# Mutating an antibody Fv against a bL12 domain protein

The starting design is an antibody Fv modelled against a Planctomycetota protein containing the C-terminal domain of large ribosomal subunit protein bL12. All structures and binding outcomes here come from computation, not experiment.

Target: MRRSPVVRDDSRLERKLDLLLNHLQIGMNEGVNDRIRELMKSGDKLGAIKLYRERTGAGLKEAKDYVEQLSE

Starting design: VH: EVQLVESGGGLVQPGGSLRLSCAASGFTISNSYMHWVRQAPGKGLEWVAEFDVEDGDSYYADSVKGRFTISADTSKNTAYLQMNSLRAEDTAVYYCARQPTEEENPDIIDALAYWGQGTLVTVSS VL: DIQMTQSPSSLSASVGDRVTITCRASQSSNIDVAWYQQKPGKAPKLLIYSTKYLLSGVPSRFSGSRSGTDFTLTISSLQPEDFATYYCQQGWKHTWTFGQGTKVEIK

Predicted complex (target, then binder):
Amino acid sequence: MRRSPVVRDDSRLERKLDLLLNHLQIGMNEGVNDRIRELMKSGDKLGAIKLYRERTGAGLKEAKDYVEQLSE
Amino acid sequence: EVQLVESGGGLVQPGGSLRLSCAASGFTISNSYMHWVRQAPGKGLEWVAEFDVEDGDSYYADSVKGRFTISADTSKNTAYLQMNSLRAEDTAVYYCARQPTEEENPDIIDALAYWGQGTLVTVSS
Amino acid sequence: DIQMTQSPSSLSASVGDRVTITCRASQSSNIDVAWYQQKPGKAPKLLIYSTKYLLSGVPSRFSGSRSGTDFTLTISSLQPEDFATYYCQQGWKHTWTFGQGTKVEIK
Repeated sequence: MRRSPVVRDDSRLERKLDLLLNHLQIGMNEGVNDRIRELMKSGDKLGAIKLYRERTGAGLKEAKDYVEQLSE
Repeated sequence: EVQLVESGGGLVQPGGSLRLSCAASGFTISNSYMHWVRQAPGKGLEWVAEFDVEDGDSYYADSVKGRFTISADTSKNTAYLQMNSLRAEDTAVYYCARQPTEEENPDIIDALAYWGQGTLVTVSS
Repeated sequence: DIQMTQSPSSLSASVGDRVTITCRASQSSNIDVAWYQQKPGKAPKLLIYSTKYLLSGVPSRFSGSRSGTDFTLTISSLQPEDFATYYCQQGWKHTWTFGQGTKVEIK
């Protein structure tokens, strides 16, 4: 589906859409992040890394860095 | 068969420089995390540096930041530790070590499964 | 940086004894710990990774565990080849630290 472009209003609308999409993406990922935090709190860092990699396809280094930053 | 062989140790005066080499065989260092760990005579292990050979990222212990540089030459399958402004407290056996790759074992994170036998660096007047 | 304080610094034990070595992390960060064995004149040898998993080929008498910031290496029945110095290690945020070591000596 193609949106009709109205440039002035579209600029404000695009910012609102970006904020909403980011919020929806955060909402879709919060369950995963909560589960990662639970795994880290229980001492299962390997499980947290595997969960992140399963859901994102990330490499081992990226996943390690992510779970460590999330658990600060 | 994975092997790591350190060389380049020796006697050097304070303020001097020395470059250690770690020749790798049985694997290609291109996708490896290479480390140096040192051990002063009669003392415990001290981590020195980490190098992500693929990405070029390096990390250092505070005790050596600004004086030591870890690097690698993939064409020679060799890692290096350039040590400048050497001090008496840098006297140690220096080990080259490596983390397993994701291909070898994706479950091993932040552990050194492969070690050389070390090379002695003595910093003395 | 996260310091790992290892205890005891040394112990004497007999073959067959249960031996317990502890590392305490200086911060409550959720770290993982590796354990190494080192014999005189030799490079360290990895025993346990990710706190509790044995590297392939390591005897099952070795085990690792965690309680809060305390990490424990246990040897359930000490063997003659286990007299060595043991180190814990962590790698949180690319800043690696080792414990000071625990020398296990024959009684």

Numbering is sequential along each chain; residues marked heavy or light belong to the antibody.

The Fv sits on lysine-rich helices. Heavy Asp52, Asp55 and Asp57 surround target Lys61. In CDR-H3, heavy Glu102 pairs with target Arg53, heavy Asp107 with target Lys50, and heavy Asp110 with target Lys45 and Lys64, while heavy Ile109 makes nonpolar contacts. The light chain reaches target Met40, Glu68 and Glu72. Each step is compared with the reference, the best design so far.

## Step 1: heavy Asp107Val/light Gly91Glu

Q: What does moving an acid between chains do?

A: It is expected to hurt greatly, and no reliable pose emerges. Valine cannot keep the salt bridge to target Lys50, and glutamate may crowd a spot where glycine's backbone bonded to target Lys64. Either could be responsible.

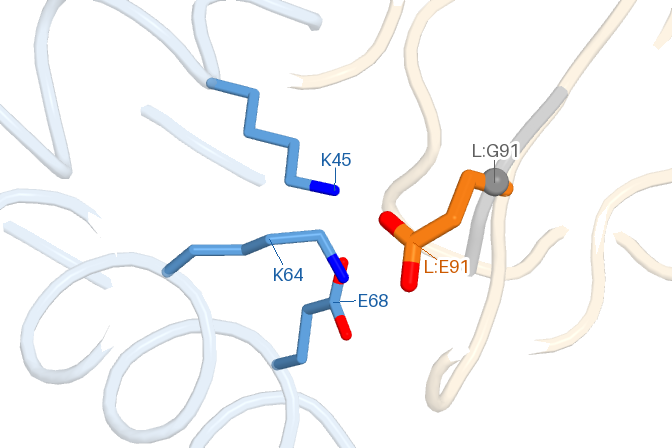
Light Gly91Glu overlaid on the earlier pose near target Lys45, Lys64 and Glu68, with the old residue gray, the new orange and the target blue. The close-ups each come from a single predicted structure, whose polar contacts are dashed; the text follows the consensus of the predictions, so the two can differ.

## Step 2: heavy Ile109Met

Q: How does methionine compare with isoleucine?

A: It underperforms in silico, with an uncertain pose. Isoleucine rests against target Ile49, Leu60 and Lys64; a longer, more flexible chain probably fits less neatly.

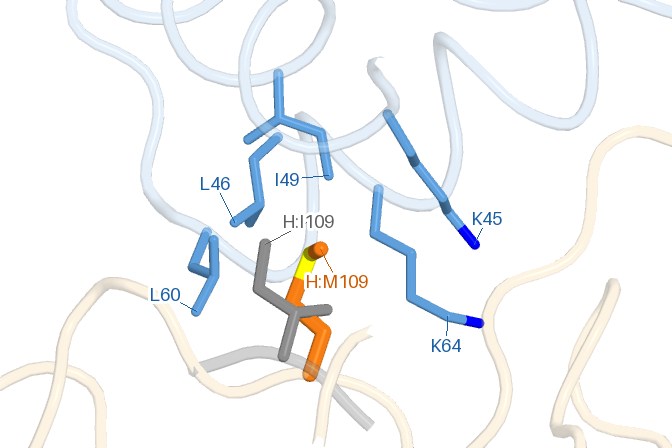
Heavy Ile109Met among target Lys45, Ile49, Leu60 and Lys64.

## Step 3: light Trp92Asn

Q: What happens when an amide replaces this ring?

A: Predicted binding is about level, so the reference stays. Asparagine gives up target Met40, still touches Glu68 and hydrogen-bonds to Lys45. That bond may offset losses, which include links to target Lys61 and Lys64 elsewhere.

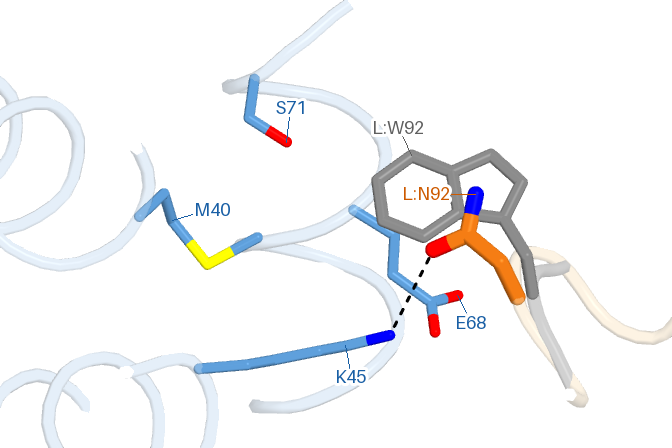
Light Trp92Asn near target Met40, Lys45 and Glu68.

## Step 4: light Gly91Ile/His94Thr

Q: How does this CDR-L3 pair fare?

A: The result is a large predicted loss, without a dependable pose. Light Gly91 bonded to target Lys64, and light His94 to target Asp65. Isoleucine may be too bulky or threonine too short; the effects cannot be separated.

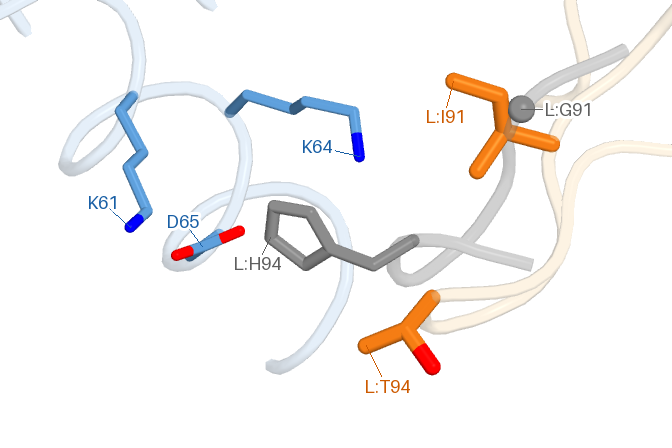
Light Gly91Ile/His94Thr overlaid on the earlier pose near target Lys61, Lys64 and Asp65.

## Step 5: light Asn30Leu

Q: What follows from making this position nonpolar?

A: A predicted gain follows, making this the reference. Asparagine's bond to the target Met40 backbone disappears, and leucine finds no lasting contact. Instead the pose shifts: light Ile31 settles against target Met40, Gly43 and Lys45, while heavy Asp107 leaves target Leu46. The benefit seems indirect.

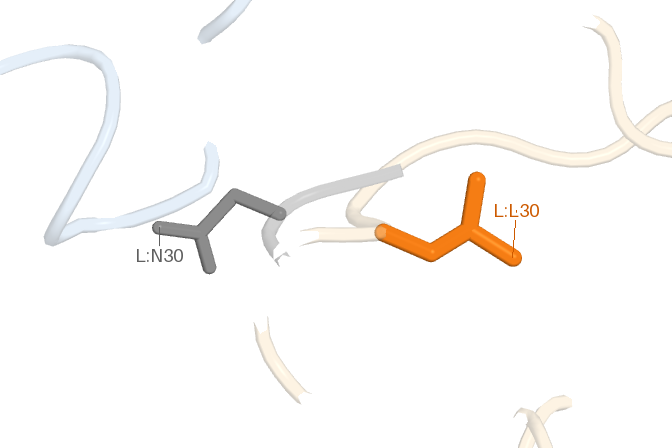
Light Asn30Leu, with the old binder overlaid on the new pose.

## Step 6: heavy Tyr33Gln

Q: How does glutamine do beside target Lys61?

A: It outperforms tyrosine in silico and is kept. Tyrosine lay against the lysine, which glutamine only grazes. Heavy Asp52 and Tyr59 now press on it, the latter also hydrogen-bonding, so removing the ring may have made room.

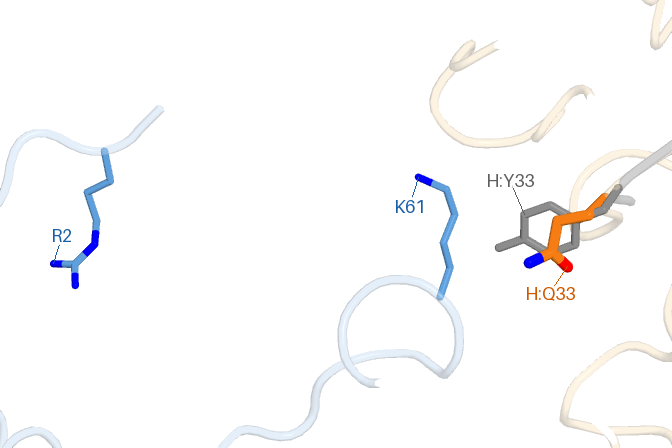
Heavy Tyr33Gln with target Arg2 and Lys61.

## Step 7: heavy Asp57Ser/light Asp32Gly

Q: What does removing two acids do?

A: It is expected to help, and both mutations join the reference. Heavy Ser57 releases target Lys61, and step 6's added contacts vanish, but heavy Glu54 forms a replacement salt bridge. Light Gly32 leaves target Lys45, which heavy Ile109 now touches, and heavy Asp107 regains target Leu46. Closer seating may explain the gain, though neither mutation can be credited alone.

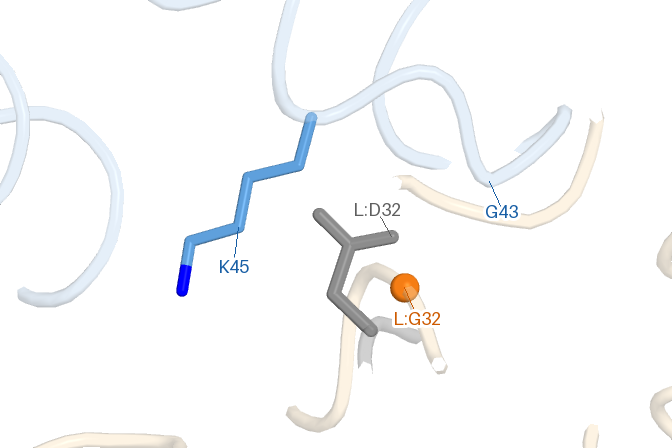
Light Asp32Gly near target Gly43 and Lys45.

## Step 8: light Ser29Thr

Q: What difference does one added methyl make?

A: It brings a large predicted loss. This residue's backbone bond to target Ser71 breaks, and light Ile31 loses target Val67 and Ser71. Despite some new heavy-chain contacts, heavy Glu54 also releases target Lys61. Branching may displace CDR-L1.

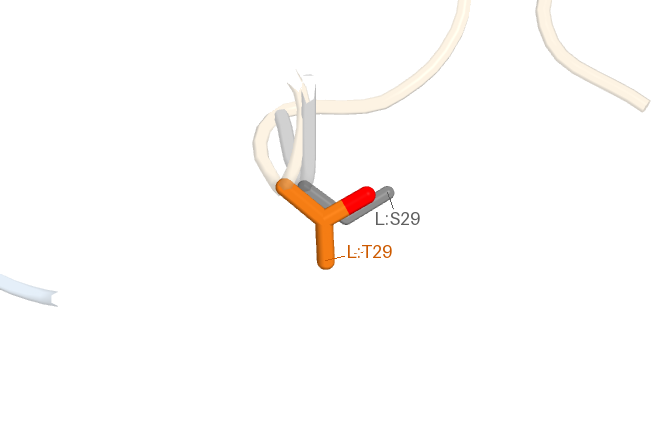
Light Ser29Thr, with the old binder overlaid on the new pose.

## Step 9: heavy Ile109Met

Q: How does methionine fare in the present reference?

A: It underperforms badly in silico, again leaving the pose unresolved. Isoleucine now lies against target Lys45 and Leu60, and being hydrophobic is apparently not enough to replace it.

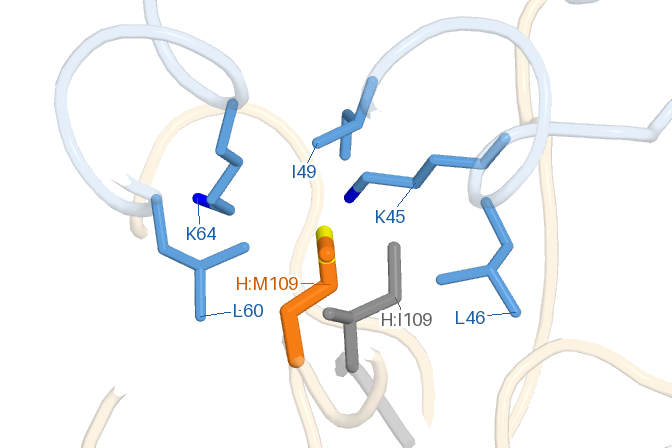
Heavy Ile109Met near target Lys45, Leu46 and Leu60.

## Step 10: heavy Asn105Asp/light Ile31Val

Q: What comes of adding an acid and shortening an isoleucine?

A: Together they are expected to hurt substantially. Neither residue at heavy 105 holds the target. Light Val31 touches target Gly43 and Lys45 but loses Met40, Val67 and Ser71, and nearby hydrogen bonds break. This points to valine, though it is not tested alone.

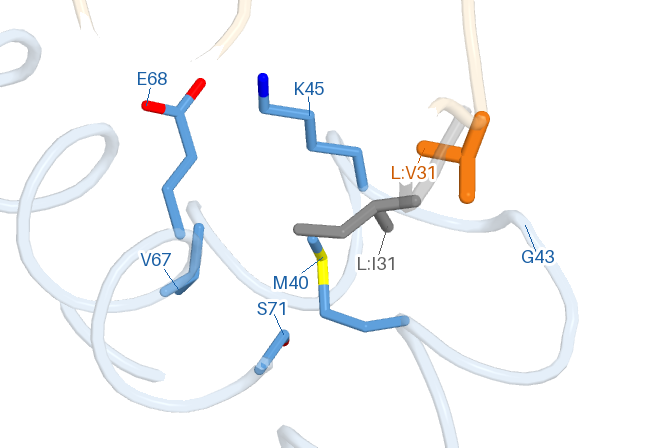
Light Ile31Val among target Met40, Lys45, Val67 and Ser71.

## Step 11: light Ile31Leu

Q: How does isoleucine's isomer compare?

A: The predicted loss is large, and the model cannot place the Fv reliably. Leucine has the same size but branches farther out, suggesting that shape matters against target Met40, Lys45, Val67 and Ser71.

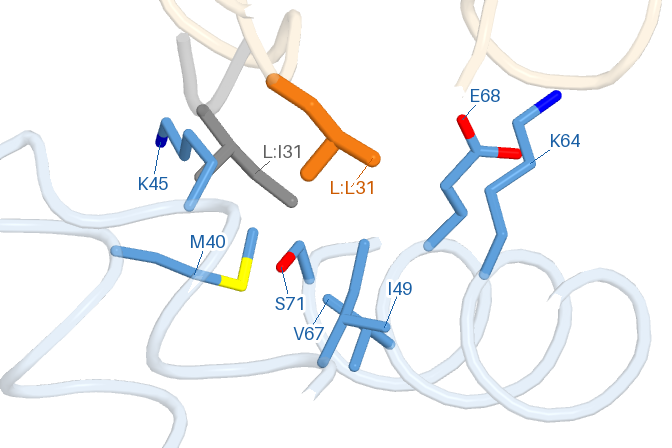
Light Ile31Leu among target Met40, Lys45, Val67 and Ser71.

## Step 12: heavy Asp52Gln/light Thr51Asp

Q: What is the effect of changing both CDR2 loops?

A: The variant underperforms by far in silico. Heavy Gln52 trades a salt bridge to target Lys61 for a hydrogen bond and packing, and heavy Glu54's bridge also goes. Light Asp51 loses threonine's bond to the target Gly43 backbone, plausibly because a carboxylate cannot donate one. Either mutation could account for the drop.

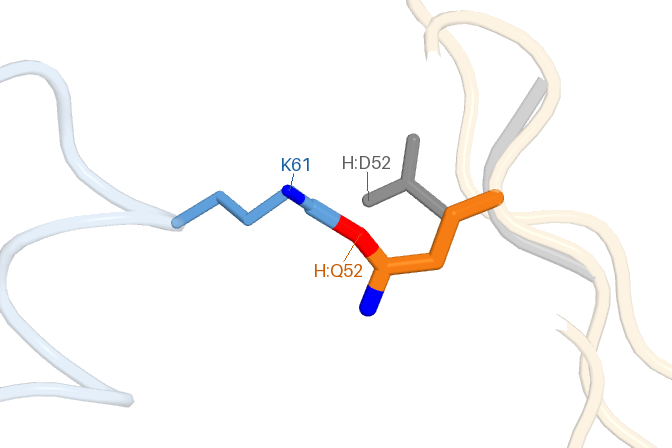
Heavy Asp52Gln at target Lys61, with the old binder overlaid on the new pose.

## Step 13: heavy Asp107Asn

Q: What happens when this acid becomes an amide?

A: Little change is predicted, and the reference stands. Asparagine still leans on target Leu46 and hydrogen-bonds to Lys50 in place of the salt bridge, so the charge appears dispensable.

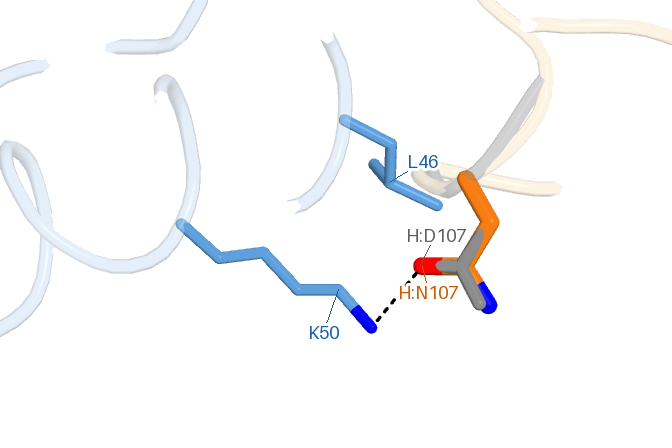
Heavy Asp107Asn with target Leu46 and Lys50.

## Step 14: heavy Ile109Gln

Q: How does a polar side chain do here?

A: It is expected to hurt severely, and no trustworthy pose results. Glutamine is unbranched near the backbone, like methionine, and its amide probably suits target Leu60 and the hydrocarbon stem of Lys45 poorly.

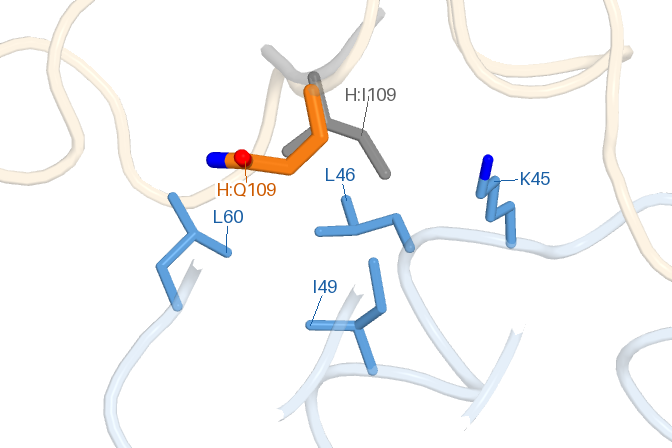
Heavy Ile109Gln overlaid on the earlier pose near target Lys45, Ile49 and Leu60.

## Step 15: light Ser29Leu

Q: What does leucine do in place of this serine?

A: It gives a large predicted loss and an unsettled pose. As with threonine, extra bulk may disturb the backbone bond to target Ser71.

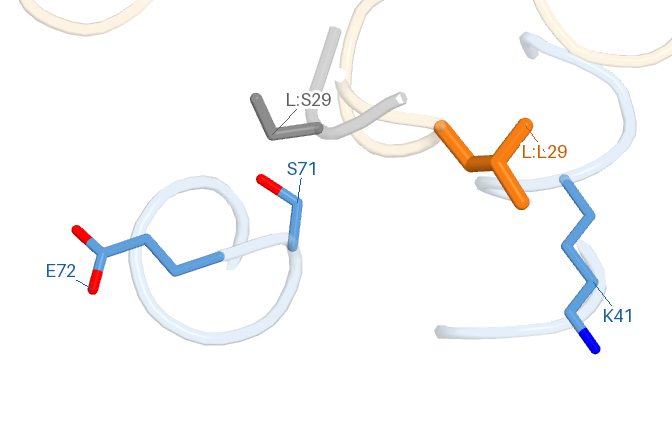
Light Ser29Leu overlaid on the earlier pose near target Lys41, Ser71 and Glu72.

## The final design

The best design comes from step 7 and carries heavy Tyr33Gln/Asp57Ser and light Asn30Leu/Asp32Gly. It far outperforms the start in silico, with a confidently modelled interface.

Final design: VH: EVQLVESGGGLVQPGGSLRLSCAASGFTISNSQMHWVRQAPGKGLEWVAEFDVEDGSSYYADSVKGRFTISADTSKNTAYLQMNSLRAEDTAVYYCARQPTEEENPDIIDALAYWGQGTLVTVSS VL: DIQMTQSPSSLSASVGDRVTITCRASQSSLIGVAWYQQKPGKAPKLLIYSTKYLLSGVPSRFSGSRSGTDFTLTISSLQPEDFATYYCQQGWKHTWTFGQGTKVEIK

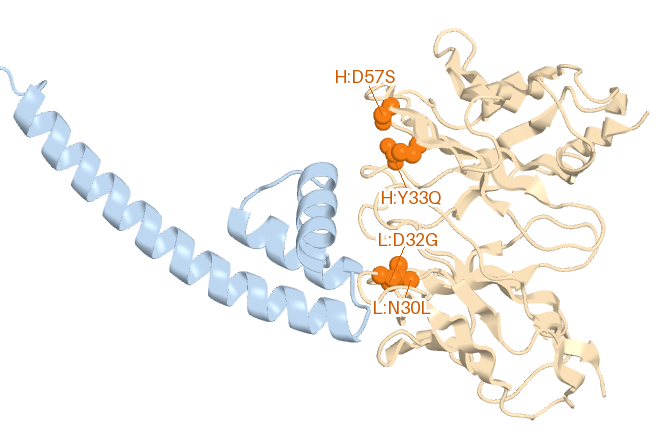
The final complex, with the target pale blue, the binder pale orange and mutated side chains as orange spheres.

## What this target wants

The predictions favor acids facing the target's basic residues: heavy Asp52, Glu54 and Asp55 at Lys61, heavy Glu102 at Arg53, and heavy Asp110 at Lys45 and Lys64. At heavy 107, asparagine serves about as well as aspartate. Light Lys52 and Lys93 complement target Asp44 and Glu72, though neither was varied.

They also favor isoleucine at heavy 109 and light 31, small serine at light 29, and, less certainly, threonine at light 51 and glycine at light 91. The retained mutations make little direct contact and seem to work by letting other residues settle. In the models, the things to avoid are reshaping either isoleucine, even conservatively, and enlarging light Ser29.